The starting design was a 125-residue nanobody set against a mostly helical face of its target, an HPr kinase/phosphorylase C-terminal domain-containing protein from Bacillota.

Target sequence: MLQLHSSLIDFQGQGLMFLGPSGIGKTTQAELWNRYRDALIINGDIVFVQEKEDCFLGWGTPWHGSSPYCENASVPVKALVVLKQAPENSIRELTGFEKVTAVSNSVFYPQWLENGMELCLETLDHLLTRLPVYELRCRPDEEAVKLTEETIFH

Starting nanobody: QVQLQESGGGLVQPGGSLRLSCAASGFTGRFYSMGWFRQAPGKEREFVAASVLRGRWTNYADSVKGRFTISTDNAKNTVYLQMNSLNSGDTAVYYCAASKNPLNLGPDPEEYDYWGQGTQVTVSS

Predicted structure:
């Protein structure tokens, strides 16, 4: 399993992960989706991603990081969203090295377990190949949620 | 004590090709990203190419896209740079670099932790 510093929501049976450095608003964004779209918050701080034959399952963790949210459930991940703070809302899909860089900054690497590290990097390659990653530059408001929904779930 | 050793530099005519190699040793219990930089006389060191995830993901400087190809042999901890269609602007000392971040594809030399001694590439008629 991959371990990411991320929040995870379940929106209508599909997972959306919010990534970024500490304090960027990963939990806040999950809370906005809960408030404005009734999404279930699976976890606000750490997400485990399991590769399956046809999808990637996002799991909540029993561990309580800086977030009070911890749900022991899974959802197929639809997309990853890397957050940036901005006065105006915009969203774009990341490709190439930007995609790799944006996700890699949020991964917990098991560097002392040689076989664990190889599996981690292999799973990450598969995830980067098969899942879309977006950059959301936003205010913490409903308009950002609406923009993200329209881009990813239409 | 990570050590990087470049080889394969030399003199080549315009339009020619060279293949650089960089052998890495001393990688104990870690995975690294690897890349190439170059420095021409009187110029700043510039990014050329980087590769991660067994060559699956790469980044190239605009000046070399389509002409240079980075590749890896992970069993040997070796990175290669195939340089085609060389021109005089490619004349430089080429440095191999490695980053402790195994997914670093970035062009910033300060993000790379280890450096080789360099190998000279000269393109002249």
């Amino acid at each position: 399993m991959l371990q990411l510093h991320s929040s995870l929501i379940d929106f209508q049976g599909q997972g959306l992960m919010f990534l970024g450095p500490s304090g960027i608003g990963k939990t806040t964004q999950a809370e906005l989706w809960n408030r404005y779209r009734d999404a279930l918050i699976i976890n606000g701080d750490i997400v485990f991603v399991q590769e399956k034959e046809d999808c990637f399952l996002g799991w909540g963790t029993p561990w309580h990081g800086s977030s009070p949210y911890c749900e022991n459930a899974s959802v197929p991940v639809k997309a990853l969203v890397v957050l940036k703070q901005a006065p105006e809302n915009s969203i774009r899909e990341l490709t190439g090295f930007e995609k790799v860089t944006a996700v890699s900054n949020s991964v917990f690497y098991p560097q002392w377990l040689e076989n664990g590290m190889e599996l981690c990097l292999e799973t990450l390659d598969h995830l980067l190949t098969r899942l879309p990653v977006y950059e959301l530059r936003c205010r913490p408001d409903e308009e950002a949620v609406k923009l993200t929904e329209e881009t990813i779930f239409h | 004590q990570v050590q990087l050793q470049e080889s394969g530099g030399g003199l080549v005519q315009p339009g020619g090709s060279l293949r650089l190699s960089c052998a890495a040793s001393g990688f104990t219990g870690r995975f690294y990203s690897m890349g190439w930089f170059r420095q021409a006389p009187g110029k700043e060191r510039e990014f050329v190419a980087a590769s991660v995830l067994r060559g699956r993901w790469t980044n190239y400087a605009d000046s070399v896209k389509g002409r240079f190809t980075i590749s890896t042999d992970n069993a040997k901890n070796t990175v290669y740079l195939q340089m085609n269609s060389l021109n005089s602007g490619d004349t430089a000392v080429y440095y191999c670099a490695a980053s402790k971040n195994p997914l670093n594809l970035g062009p910033d030399p300060e993000e790379y932790d280890y450096w080789g001694q360099g190998t000279q590439v000269t393109v002249s008629s």

Residues are numbered sequentially along each chain, not by an antibody scheme. In CDR1, Phe31 lay against the target's Met117, Glu118 and Leu121. CDR2 gathered Leu53, Arg56 and Trp57 around target Asp125, while Leu103 and Leu105 of CDR3 covered a largely nonpolar patch around target Val100. Every structure and outcome here came from computation, and nothing was measured in an assay. Each step put one mutation into the template, the best design up to that point.

## Step 1: Asn59 to leucine

Leucine in place of Asn59, in CDR2, was predicted to weaken binding. The asparagine had rested on target Phe97, which might seem a natural partner for leucine, but the mutant could not be placed reliably on the target, so the cause stayed unclear. The template kept Asn59.

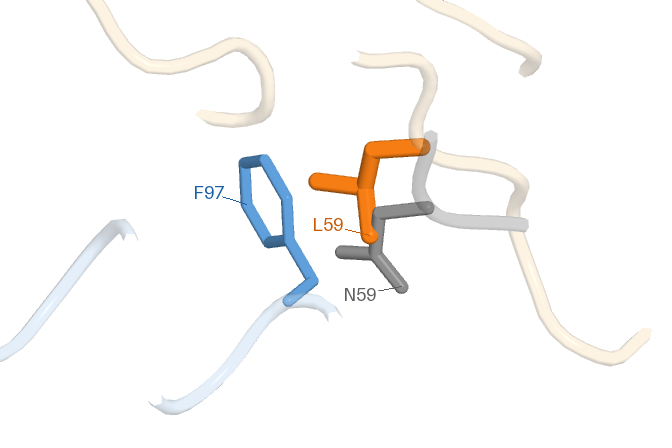
Leucine in place of Asn59 near target Phe97, with the old side chain gray, the new one orange and target residues blue. Each close-up shows one of several predicted models, with close polar atoms joined by dashes; a bond that most other predictions lack is treated as absent in the text.

## Step 2: Gly29 to isoleucine

Isoleucine in place of Gly29, in CDR1, was predicted to improve binding greatly, and this design became the template. Neither residue held a steady contact with the target. Nearby, binder Phe31 picked up target Glu114, while binder Leu103 left target Leu121. A branched side chain may have restrained a loop that glycine left flexible, though the contacts alone did not explain the gain.

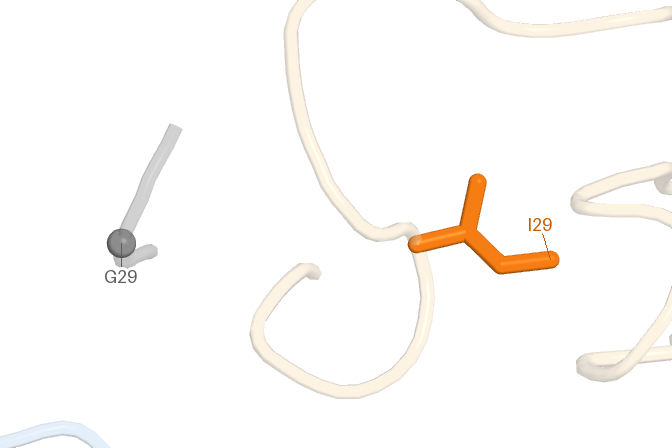
Isoleucine in place of Gly29, with the old binder laid onto the new pose.

## Step 3: Lys100 to alanine

In CDR3, alanine in place of Lys100 was predicted to be harmless, with no real gain either. Both residues only grazed target Gln111, suggesting that the long, charged side chain did little at the interface. The template kept its lysine.

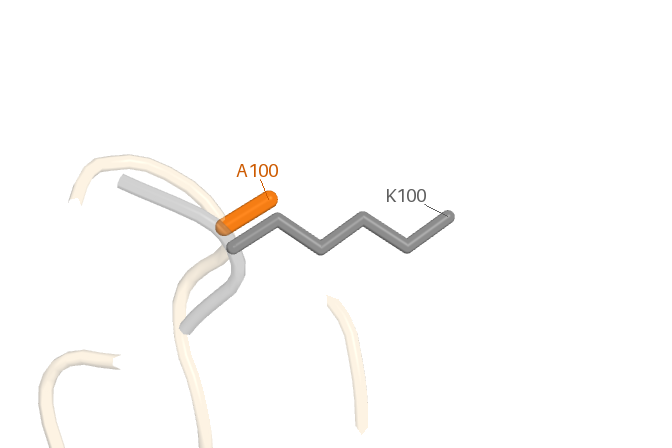
Alanine in place of Lys100, with no target residue near enough to draw.

## Step 4: Arg56 to methionine

Methionine in place of Arg56, in CDR2, was predicted to impair binding. Arginine had made a salt bridge with target Asp125 and a hydrogen bond to target Thr129. Methionine still lay against Asp125 but supplied neither polar interaction, which probably explained the loss. Arg56 stayed.

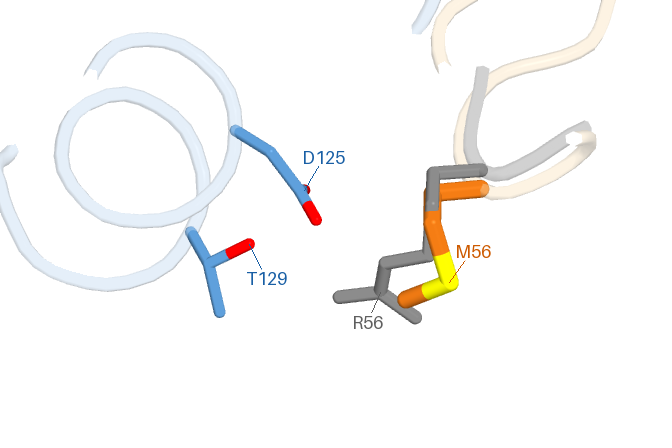
Methionine in place of Arg56, beside target Asp125 and Thr129.

## Step 5: Asn101 to arginine

Arginine in place of Asn101, in CDR3, was predicted to be harmful and was dropped. Asparagine had brushed target Asn105 and Tyr109, whereas arginine brushed only Asn105. Binder Pro102 gained contact with target Met117 and binder Leu103 a backbone hydrogen bond to target Ser104, but binder Trp57 lost target Gly96. This mixed exchange gave no clear explanation.

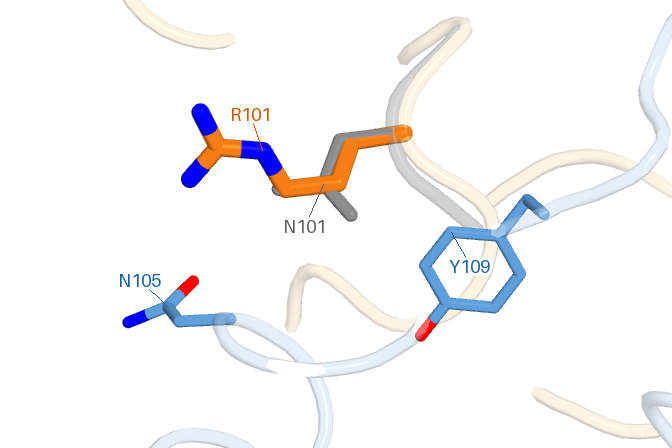
Arginine in place of Asn101, near target Asn105 and Tyr109.

## Step 6: Phe31 to glutamine

Glutamine in place of Phe31, in CDR1, was predicted to strengthen binding. The ring had sat against the target's Glu114, Met117 and Glu118, a rather acidic setting. Glutamine kept Met117, reached target Leu121 and hydrogen-bonded to Glu118, so its amide probably suited this partly polar surface better. The template now carried both Ile29 and Gln31.

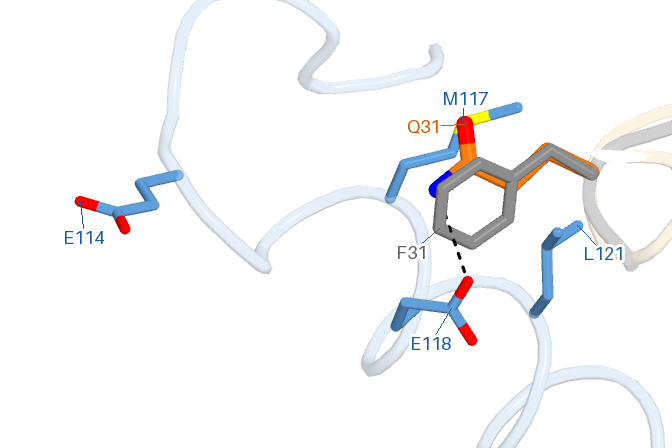
Glutamine in place of Phe31, among target Glu114, Met117, Glu118 and Leu121.

## Step 7: Leu105 to arginine

Arginine in place of Leu105, in CDR3, was predicted to be severely damaging. Leucine had covered target Phe97 and Val100, and with arginine no dependable binding arrangement emerged. A charged group was presumably hard to accommodate on that greasy patch, and the mutation was discarded.

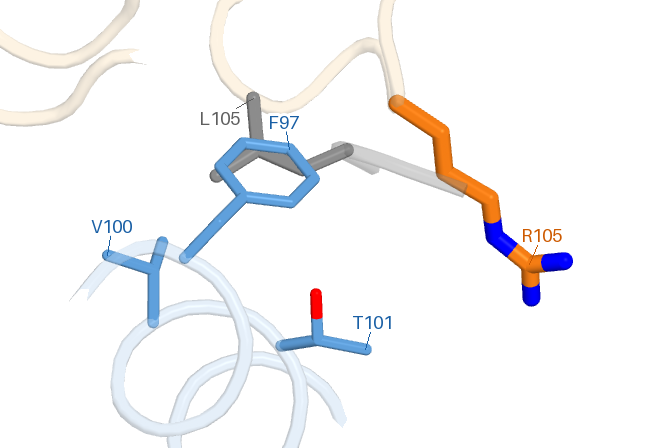
Arginine in place of Leu105, near target Phe97, Val100 and Thr101.

## Step 8: Leu105 to asparagine

With asparagine in place of Leu105, binding was predicted to weaken sharply. The polar side chain still touched target Phe97 but lost Val100, and contacts shifted across CDR1 and CDR2, with binder Leu53 trading target Asp125 for Val100. Together with the arginine result, this suggested a need for nonpolar bulk here. Leu105 remained.

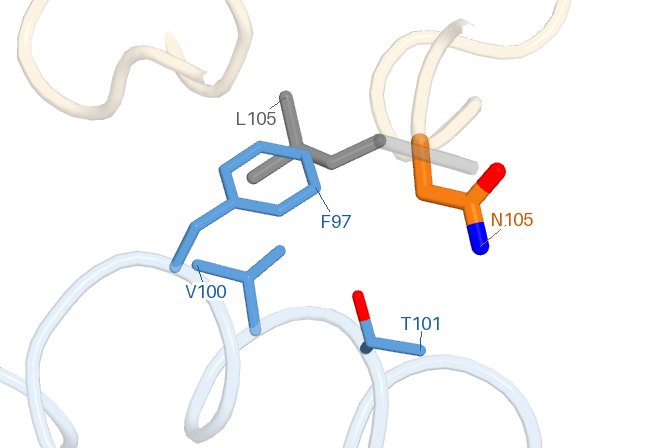
Asparagine in place of Leu105, near target Phe97, Val100 and Thr101.

## Step 9: Leu53 to phenylalanine

Phenylalanine in place of Leu53, in CDR2, was predicted to impair binding greatly and was not kept. The ring retained leucine's contacts with target Leu121 and Asp125 and added Leu124. However, binder Gln31 lost both its hydrogen bond to target Glu118 and its contact with Leu121. The extra bulk may have nudged CDR1 out of position.

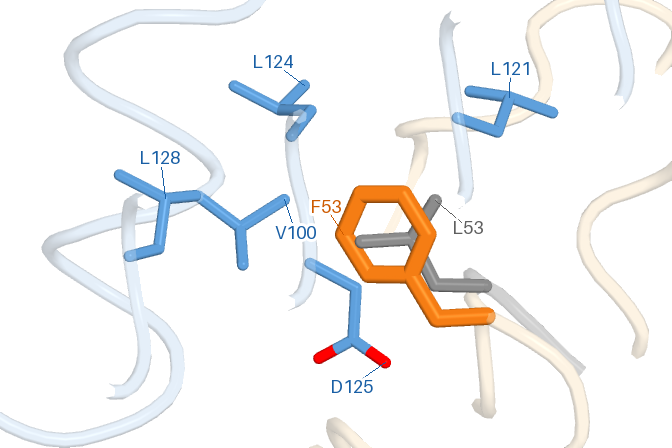
Phenylalanine in place of Leu53, among target Val100, Leu121, Leu124, Asp125 and Leu128.

## Step 10: Leu103 to glutamine

In CDR3, glutamine in place of Leu103 was predicted to be very harmful. Leucine had nestled against target Val100 and Ser104, while the mutant's placement was too uncertain to interpret. Burying an amide in mostly hydrophobic surroundings was a plausible cost. The template kept Leu103.

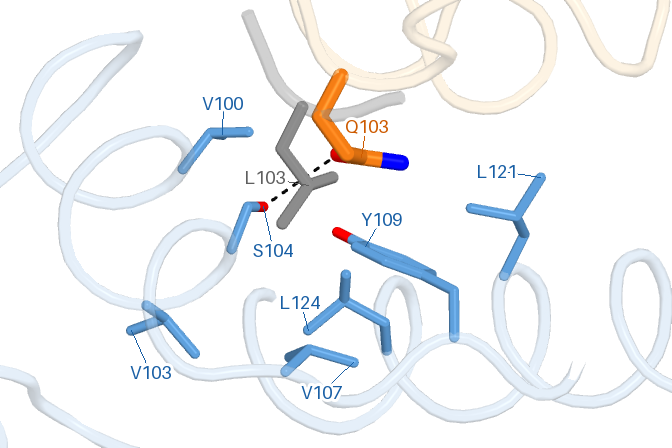
Glutamine in place of Leu103, with target residues including Val100, Ser104, Tyr109 and Leu124.

## Step 11: Arg56 to lysine

Lysine in place of Arg56 was predicted to weaken binding substantially, so arginine stayed. Lysine preserved the packing and salt bridge with target Asp125 but, like methionine, missed the hydrogen bond to target Thr129. Charge alone seemed insufficient, perhaps because it took arginine's broad guanidinium group to engage both partners.

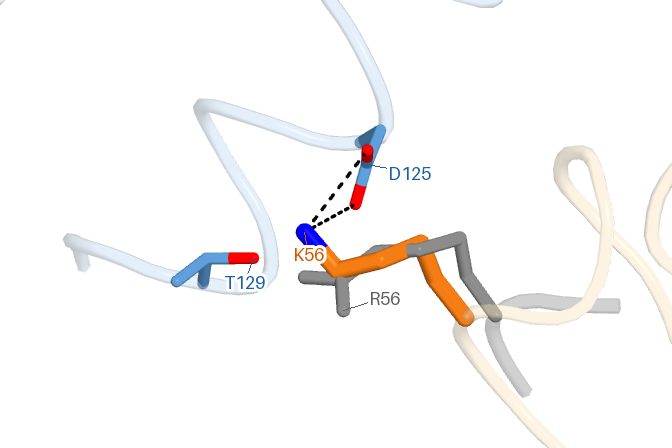
Lysine in place of Arg56, beside target Asp125 and Thr129.

## Step 12: Pro102 to valine

Valine in place of Pro102, in CDR3, was predicted to be highly damaging. Proline had touched target Tyr109, Met117 and Leu121, and valine held only the last. Binder Leu103 picked up Tyr109 and Leu121, but binder Gln31 came away from Met117 and Leu121. Proline, which was retained, may have fixed the loop in a shape that suited its neighbours.

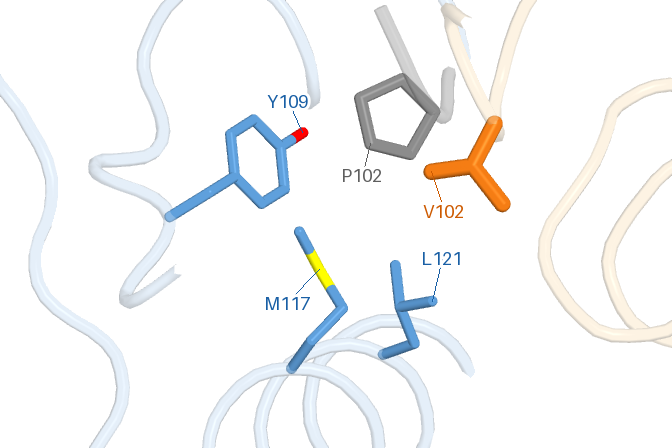
Valine in place of Pro102, near target Tyr109, Met117 and Leu121.

## Step 13: Asn59 to aspartate

Aspartate in place of Asn59 was predicted to impair binding severely and was set aside. Contact with target Phe97 survived and other CDR2 residues gained packing, but binder Gln31 lost its hydrogen bond to target Glu118. The two side chains are nearly identical in shape, so a negative charge beside the aromatic ring was the likely problem.

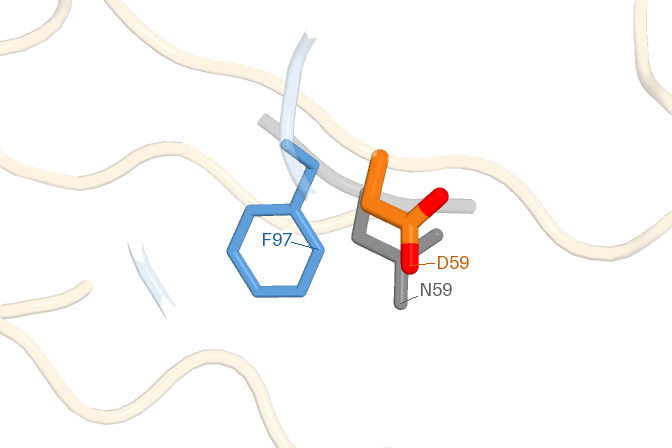
Aspartate in place of Asn59, beside target Phe97.

## Step 14: Asn101 to leucine

With leucine in place of Asn101, binding was predicted to weaken greatly. Asparagine's light touches on target Ser104, Asn105 and Tyr109 disappeared, and binder Gln31 lost target Met117 and Leu121. Since arginine had also fared poorly, a small polar residue may have helped to seat CDR3. The template was unchanged.

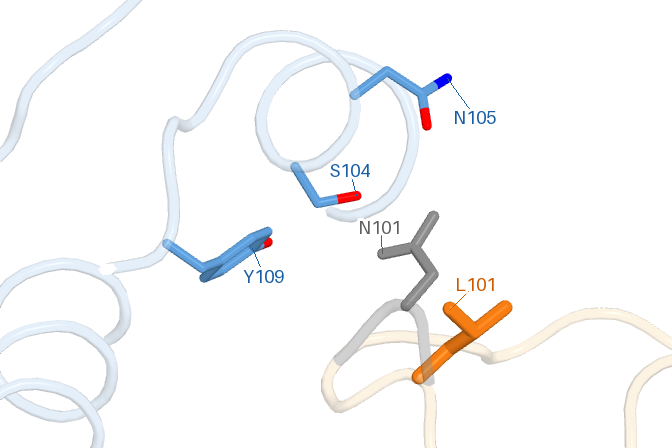
Leucine in place of Asn101, near target Ser104, Asn105 and Tyr109.

## Step 15: Pro102 to phenylalanine

Phenylalanine in place of Pro102 was predicted to be very harmful. It met the same target residues as proline, yet binder Gln31 again lost target Met117 and Leu121, and binder Leu103 exchanged target Val100 for Tyr109. As with valine, the result pointed to proline's compact, constrained ring as the useful feature, and Pro102 stayed.

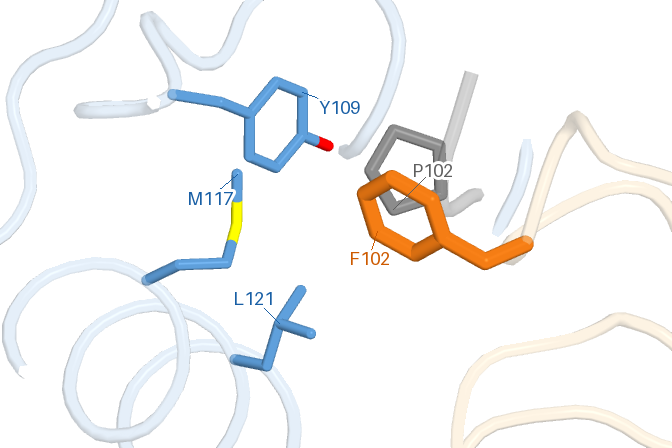
Phenylalanine in place of Pro102, near target Tyr109, Met117 and Leu121.

## Step 16: Gln31 to glutamate

Glutamate in place of Gln31 was predicted to be strongly damaging and was not carried forward. Packing against target Met117 and Leu121 persisted, but a carboxylate now sat close to target Glu118, where the amide had made a hydrogen bond. Repulsion between like charges was the most plausible cause.

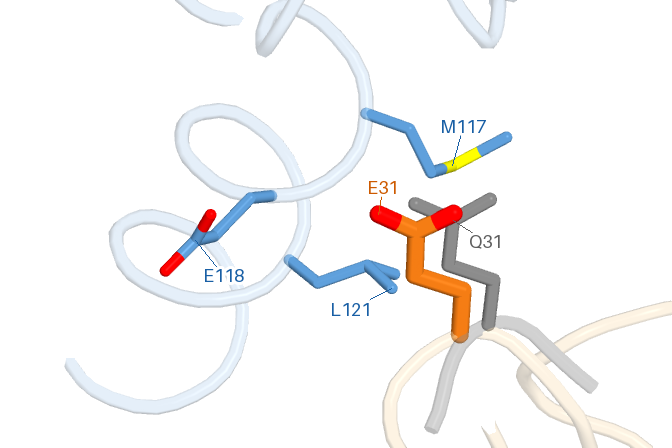
Glutamate in place of Gln31, beside target Met117, Glu118 and Leu121.

## Step 17: Leu53 to tyrosine

Tyrosine in place of Leu53 was predicted to weaken binding drastically, and the template kept leucine. That residue had fitted against target Leu121 and Asp125, whereas the mutant gave no trustworthy placement. Read alongside phenylalanine, this suggested that an aromatic ring was too bulky here.

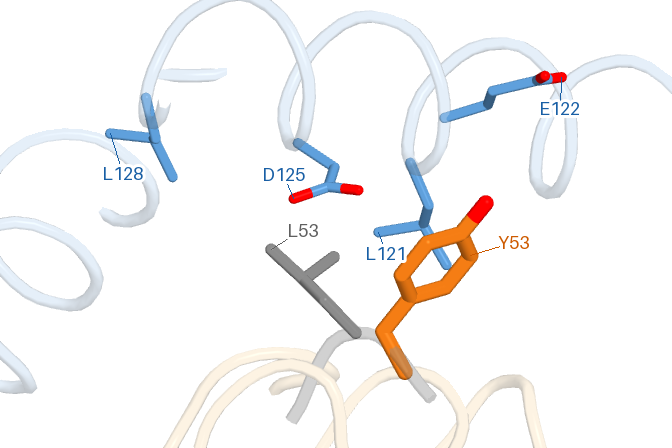
Tyrosine in place of Leu53, near target Leu121, Glu122, Asp125 and Leu128.

## The resulting design and the target's preferences

The best design carried isoleucine in place of Gly29 and glutamine in place of Phe31. It was predicted to bind far better than the start, through a confidently modelled interface.

Final nanobody: QVQLQESGGGLVQPGGSLRLSCAASGFTIRQYSMGWFRQAPGKEREFVAASVLRGRWTNYADSVKGRFTISTDNAKNTVYLQMNSLNSGDTAVYYCAASKNPLNLGPDPEEYDYWGQGTQVTVSS

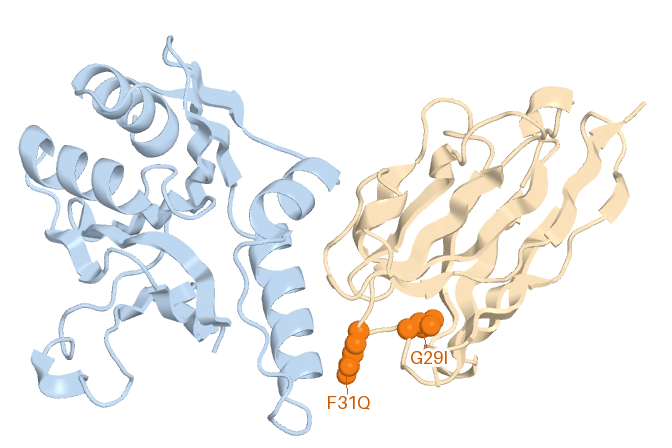
The whole final complex, with the target pale blue, the binder pale orange, and the changed side chains, Ile29 and Gln31, as orange spheres.

The predictions favored compact nonpolar side chains over the target's hydrophobic surface: binder Leu105 on Phe97 and Val100, binder Leu103 on Val100 and Ser104, binder Leu53 on Leu121, and binder Pro102 on Tyr109, Met117 and Leu121. The target's acidic residues were best met by hydrogen-bond donors. Binder Arg56 linked target Asp125 and Thr129, while binder Gln31 hydrogen-bonded to target Glu118. The binder's Trp57 also hydrogen-bonded to Asp125 and its Arg30 formed a salt bridge with Glu118, though neither was varied.

Elsewhere on the binder, the predictions preferred isoleucine to glycine at 29, despite its lack of steady contact, favored asparagine at 59 and 101, and accepted lysine or alanine at 100. They argued against polar replacements for Leu103 or Leu105, aromatic rings at 53, acidic residues at 31 or 59, and giving up either Pro102 or Arg56, even when the replacement kept much the same contacts.